The starting design was an antibody Fv directed at a protein from the Pseudomonas prophage PssSM-01. All structures and binding effects here are model predictions, and experiments might show otherwise.

Target sequence: MSKITIKLELDELQAQHYLLWLTSQYEVTMADIWYSDRYRNVPSGQRAPKVLEDLPYLAGICKTRSELKKQLVVTAAEHVQ

Starting design: VH: EVQLQQSGPELVKPGASVKMSCKASGYTFTDHFMHWVKQKPGQGLEWIGFINIKKDSTKYNEKFKGKATLTSDKSSSTAYMELSSLTSKDSAVYYCARALYGSYAMDYWGQGTTLTVSS VL: DVLMTQTPLSLPVSLGDQASISCRSSQSVTEEDLEGFFEWYLQKPGQSPKLLIYKVSDRYSGVPDRFSGSGSGTDFTLKISRVEAEDLGVYYCFQSFHDPPTFGGGTKLEIK

Binder residues carry the prefix H: (heavy) or L: (light) and are numbered sequentially along each chain; target residues have no prefix. The light chain lay across a helical surface, with L:Leu34 and L:Phe37 of CDR-L1 against Met30 and Trp34. CDR-L3 and the heavy chain surrounded Tyr35, in the adjoining loop. Salt bridges flanked this center, including H:Lys55 to Asp32 and L:Lys55 to Glu27. Each variant was made from, and compared with, the incumbent, the best design so far.

## Variant 1

The first changes were H:Lys59Met/L:Phe97Tyr. The lysine had contacted Tyr35 and formed a salt bridge with Asp37, while the phenylalanine had rested on Trp34 and Ala48. The pair was predicted to boost binding and became the incumbent. H:Met59 gave up the salt bridge but packed against Tyr35 and Arg40, and L:Tyr97 kept the Ala48 contact. Methionine's flexible, nonpolar chain may suit that loop, although neither change was tested alone.

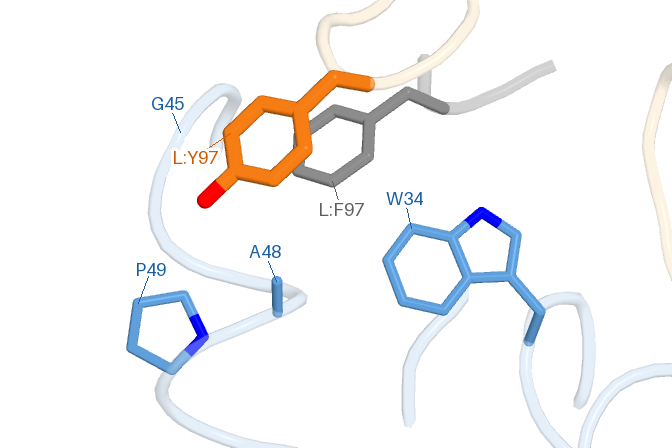
L:Phe97Tyr near Trp34, Gly45, Ala48 and Pro49, with the old side chain gray, the new one orange and target residues blue. Each close-up shows one of several predicted models, with close polar atoms joined by dashes; some don't hold up in repeat predictions, and the text doesn't count them.

## Variant 2

In H:Gly102Glu/L:Phe37Trp, the glycine had only grazed Glu27 and Ala31, and the phenylalanine had covered Met30 and Trp34. Predicted binding was essentially unchanged. The tryptophan kept both partners, while the glutamate hydrogen-bonded to Ser24 and touched Val28. Repulsion from nearby Glu27 may have offset these additions.

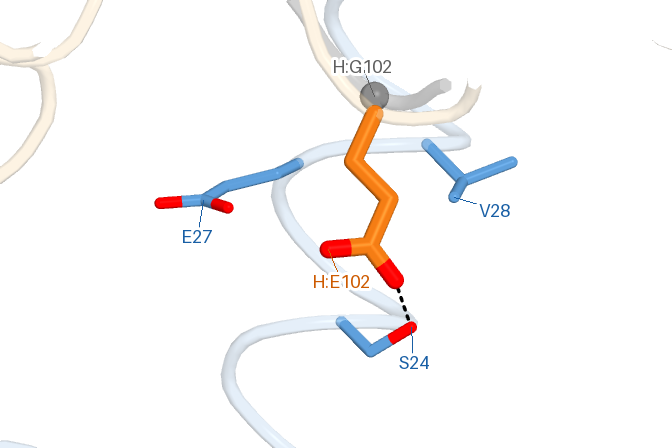
H:Gly102Glu with Ser24, Glu27 and Val28, the old binder overlaid on the new pose.

## Variant 3

L:Tyr97Trp enlarged the ring resting on Ala48. By the score, the variant was level with the incumbent. Tryptophan added packing and a backbone hydrogen bond with Trp34, so the site apparently had room for a larger aromatic without rewarding it.

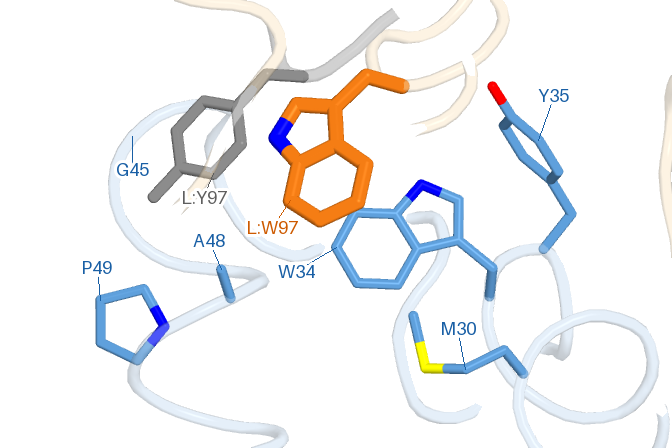
L:Tyr97Trp among Met30, Trp34, Tyr35 and Ala48.

## Variant 4

L:Asp99Trp replaced an aspartate that now only brushed Arg40, Ser44 and Arg47. The model found binding about as likely as before. The tryptophan reached Tyr35, but the pose shifted and CDR-L1 lost packing on Ala48, Leu52 and Ala59, perhaps an even trade.

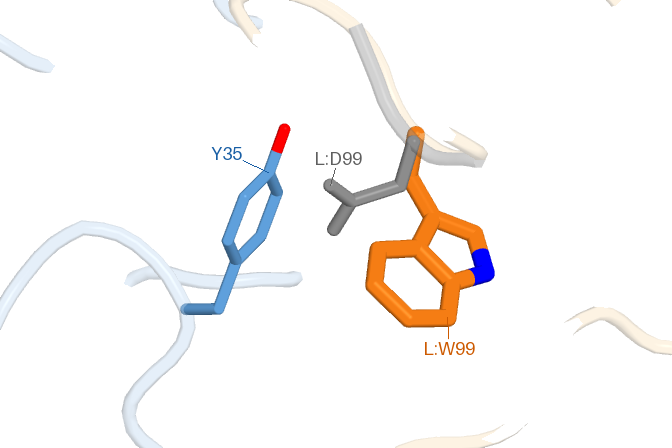
L:Asp99Trp beside Tyr35, the old binder overlaid on the new pose.

## Variant 5

L:Lys55Arg/L:Asp99Tyr altered the lysine paired with Glu27 and the same loosely engaged aspartate. The result was a predicted loss. Arginine kept the salt bridge and, like lysine, sat near the positive Arg65; tyrosine packed on Tyr35. Since position 99 had tolerated tryptophan, suspicion fell on the arginine, but the contacts did not explain the loss.

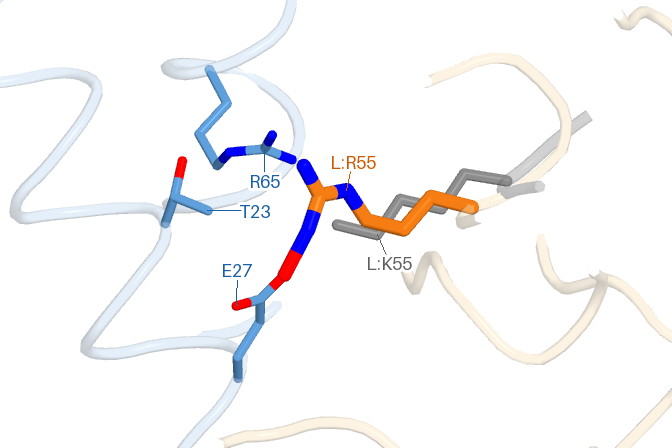
L:Lys55Arg with Thr23, Glu27 and Arg65.

## Variant 6

L:Ser96Arg/L:Asp99His changed a serine lightly touching Trp34, together with the aspartate near Arg40. This was predicted to diminish binding sharply. The arginine's backbone bonded to Tyr35 and the histidine made little contact, but the pose moved and H:Tyr104 left Trp34 and Tyr35. A long, charged side chain at position 96 may have crowded the center.

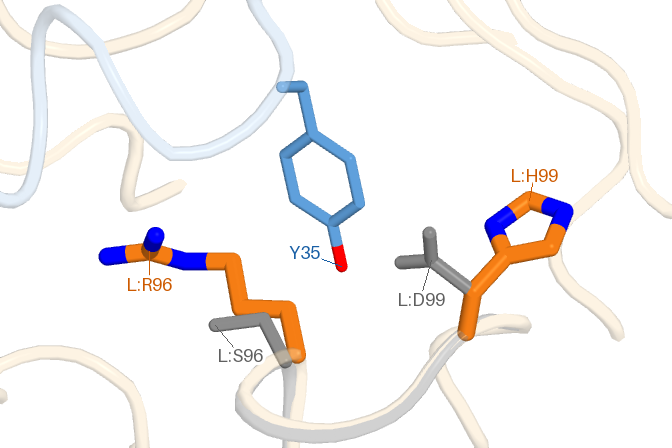
L:Ser96Arg/L:Asp99His around Tyr35, the old binder overlaid on the new pose.

## Variant 7

L:Glu31Tyr/L:Glu35Met removed two CDR-L1 acids, the first touching Ala48, the second contacting Tyr26 and pairing with Arg65. There was no appreciable predicted change. Tyrosine spread over Ala48, Pro49 and Leu52, while methionine stayed on Tyr26 without the hydrogen bond or salt bridge. Added nonpolar contact possibly balanced the lost polar interactions.

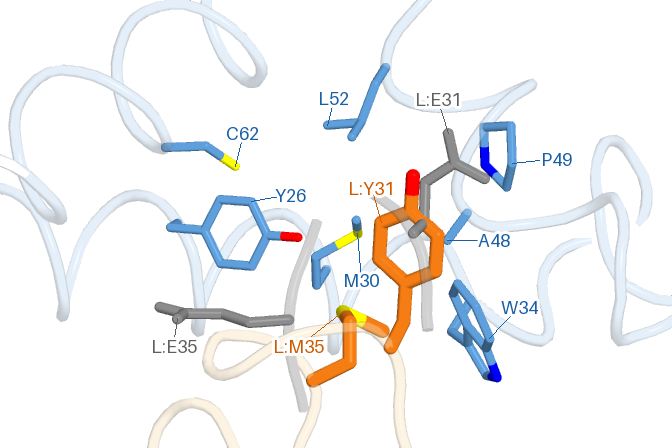
L:Glu31Tyr/L:Glu35Met with Tyr26, Ala48, Pro49 and Leu52.

## Variant 8

H:Phe50Arg replaced a CDR-H2 ring packed against Tyr35. The variant was far less likely to bind, by the model, and could not be placed reliably on the target. This single change suggested that Tyr35 needed a nonpolar neighbor here, where a charge would be costly to bury.

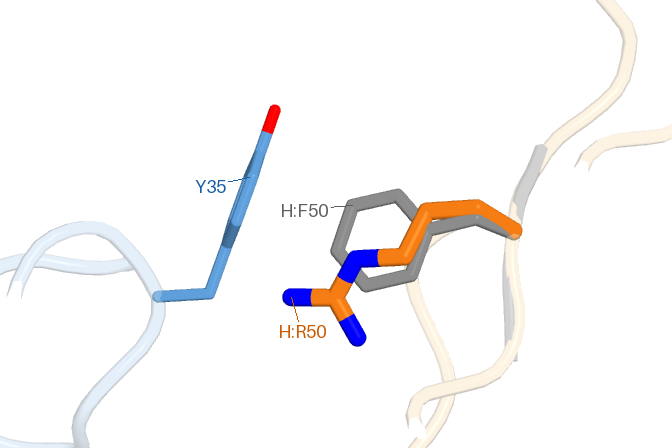
H:Phe50Arg near Tyr35, the variant overlaid on the earlier pose.

## Variant 9

H:Tyr104Ser/L:Phe37Tyr altered two aromatics, the first lying on Trp34 and Tyr35, the second on Met30 and Trp34. A large predicted loss followed. In a shifted pose, the serine made no lasting contact and the tyrosine retained only Trp34. Removing a central ring was a plausible cause, as was adding a hydroxyl to a nonpolar patch.

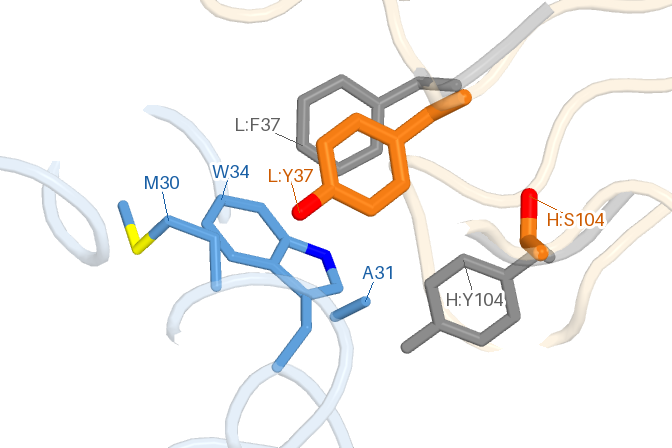
H:Tyr104Ser/L:Phe37Tyr with Met30, Ala31 and Trp34, the old binder overlaid on the new pose.

## Variant 10

In H:Tyr101Trp/L:Asp58Tyr, the original tyrosine had rested on Val28 and the aspartate had scarcely reached Lys69. The variant scored on a par with the incumbent. Tryptophan kept the Val28 contact and the new tyrosine found no steady partner, suggesting that both positions had some latitude.

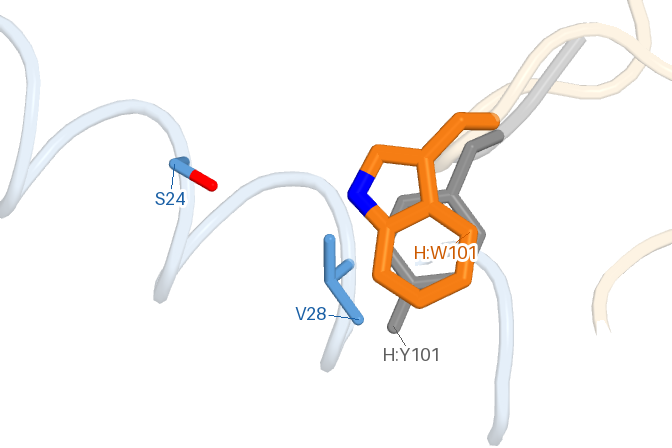
H:Tyr101Trp with Ser24 and Val28, the old binder overlaid on the new pose.

## Variant 11

L:Gly36Thr added a side chain at a CDR-L1 position with no stable target contact. It was superior by the score and became the incumbent. Threonine packed against Glu27, L:Asp33 gained a backbone hydrogen bond to Arg65, and L:Tyr97 bonded to Ser44, although some CDR-L1 packing was lost. Beyond its own contact, threonine may have helped by restraining a loop that glycine left flexible.

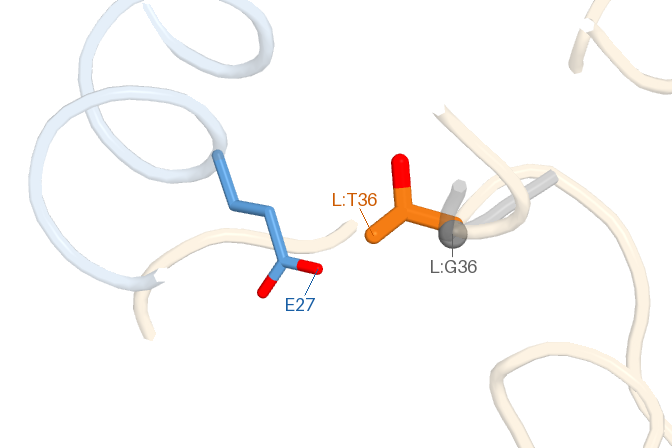
L:Gly36Thr beside Glu27, the old binder overlaid on the new pose.

## Variant 12

H:Phe50Gln/H:Tyr101Asp exchanged the rings on Tyr35 and Val28 for polar groups. The variant was markedly inferior by the score, and its placement was uncertain. This agreed with the earlier sensitivity of H:Phe50, though an aspartate facing the nonpolar Val28 could also have contributed.

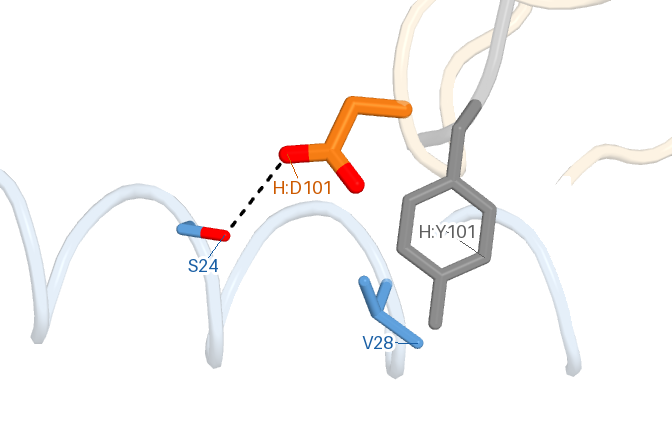
H:Tyr101Asp with Ser24 and Val28.

## Variant 13

L:Phe37Tyr/L:Pro101Thr changed residues packed on Trp34 and Tyr35, respectively. Predicted binding fell steeply, and no dependable pose emerged. Tyrosine at position 37 had again accompanied a loss, but never alone, and removing the proline might equally have loosened CDR-L3.

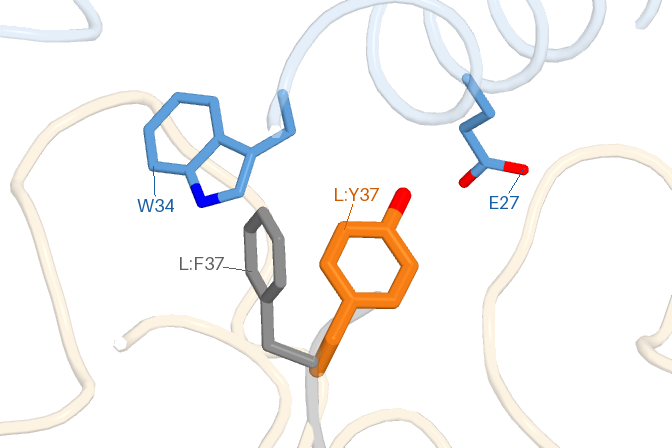
L:Phe37Tyr with Glu27 and Trp34.

## Variant 14

H:Ser103Arg/L:Ser96Leu enlarged two serines, one skimming Ala31, the other bonded through its backbone to Tyr35. The model rated binding much less likely and offered no trustworthy complex. Both larger replacements for L:Ser96 had now fared poorly, hinting at limited space, although each had a companion change.

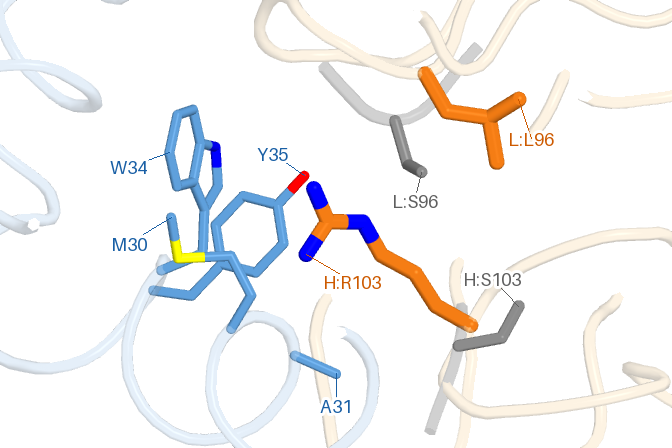
H:Ser103Arg/L:Ser96Leu with Met30, Ala31, Trp34 and Tyr35.

## Variant 15

In L:Leu34Phe/L:Tyr97Asn, the leucine had packed on Tyr26 and Met30, and the tyrosine had both packed and hydrogen-bonded with Trp34 and Ser44. The pair was predicted to diminish binding greatly. Phenylalanine lay on Met30 and Trp34, while L:Phe37 lost Trp34; asparagine kept only a backbone bond to Trp34. Losing the ring at position 97 probably mattered, though crowding at position 34 remained possible.

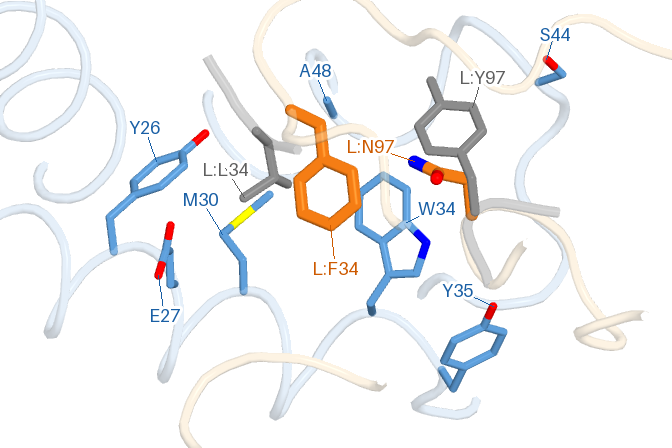
L:Leu34Phe/L:Tyr97Asn with Tyr26, Met30, Trp34 and Ser44.

## Variant 16

H:Thr58Trp/L:Pro101Tyr placed large rings where threonine had grazed Arg40 and proline had met Tyr35. The predicted loss was severe, with no well-defined pose. Either ring might have obstructed the target loop, and the result again fitted a role for proline in shaping CDR-L3.

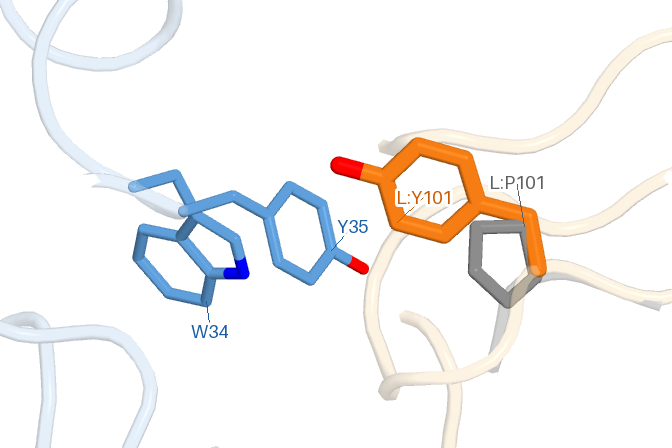
L:Pro101Tyr near Trp34 and Tyr35, the variant overlaid on the earlier pose.

## Variant 17

L:Phe37Trp/L:Asp99Gly changed the ring on Trp34 and the aspartate, which now lay against Tyr35. This brought a predicted gain, and the variant became the incumbent. Tryptophan spanned Ala31 and Trp34, glycine hardly touched Tyr35, and the backbone of H:Thr58 bonded to Arg40, while L:Thr36 lost its Glu27 contact. Broader packing and a freer CDR-L3 may both have helped. The tryptophan had earlier appeared in a neutral pair, so it could not be credited alone.

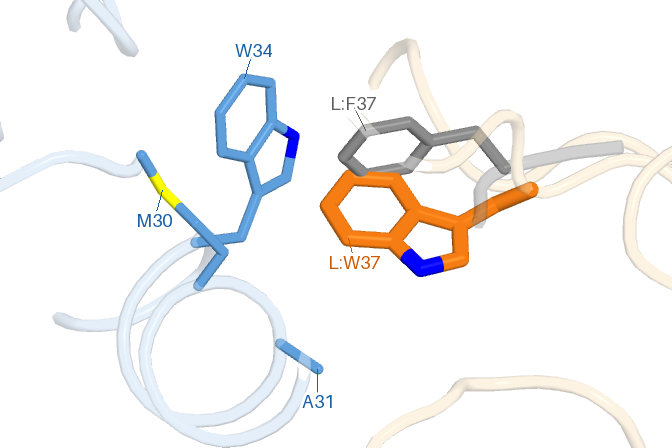
L:Phe37Trp with Met30, Ala31 and Trp34.

## What the predictions favor

The best design carried H:Lys59Met/L:Gly36Thr/L:Phe37Trp/L:Phe97Tyr/L:Asp99Gly. It was far superior to the start by the score, and its interface was modelled with confidence.

Final design: VH: EVQLQQSGPELVKPGASVKMSCKASGYTFTDHFMHWVKQKPGQGLEWIGFINIKKDSTMYNEKFKGKATLTSDKSSSTAYMELSSLTSKDSAVYYCARALYGSYAMDYWGQGTTLTVSS VL: DVLMTQTPLSLPVSLGDQASISCRSSQSVTEEDLETWFEWYLQKPGQSPKLLIYKVSDRYSGVPDRFSGSGSGTDFTLKISRVEAEDLGVYYCFQSYHGPPTFGGGTKLEIK

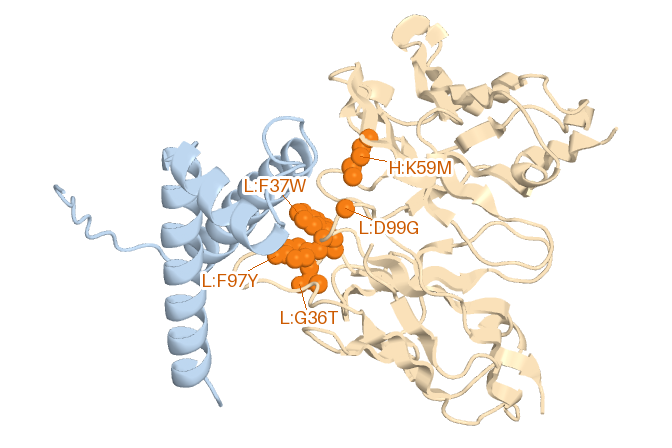
The final complex, with the target pale blue, the binder pale orange and side chains that differ from the start as orange spheres.

The predictions favored close, largely aromatic packing around the target's Met30, Ala31, Trp34 and Tyr35. H:Phe50, H:Tyr104, H:Met59 and L:Pro101 enclosed Tyr35, while CDR-L3 supplied backbone hydrogen bonds. The helical face suited leucine at L:34, phenylalanine or tryptophan at L:37, and an aromatic at L:97, with another at H:101 covering Val28. Threonine was preferred to glycine at L:36, and lysines at H:55 and L:55 retained their salt bridges to Asp32 and Glu27.

Extra contacts at the edges, as at L:31, L:99 and H:102, brought no predicted benefit in the variants that added them. The clearest thing to avoid was a charge in place of H:Phe50. On the weaker evidence of paired changes, the predictions also disfavored polar replacements for the other interface rings, tyrosine at L:37, bulk at L:96 and loss of L:Pro101.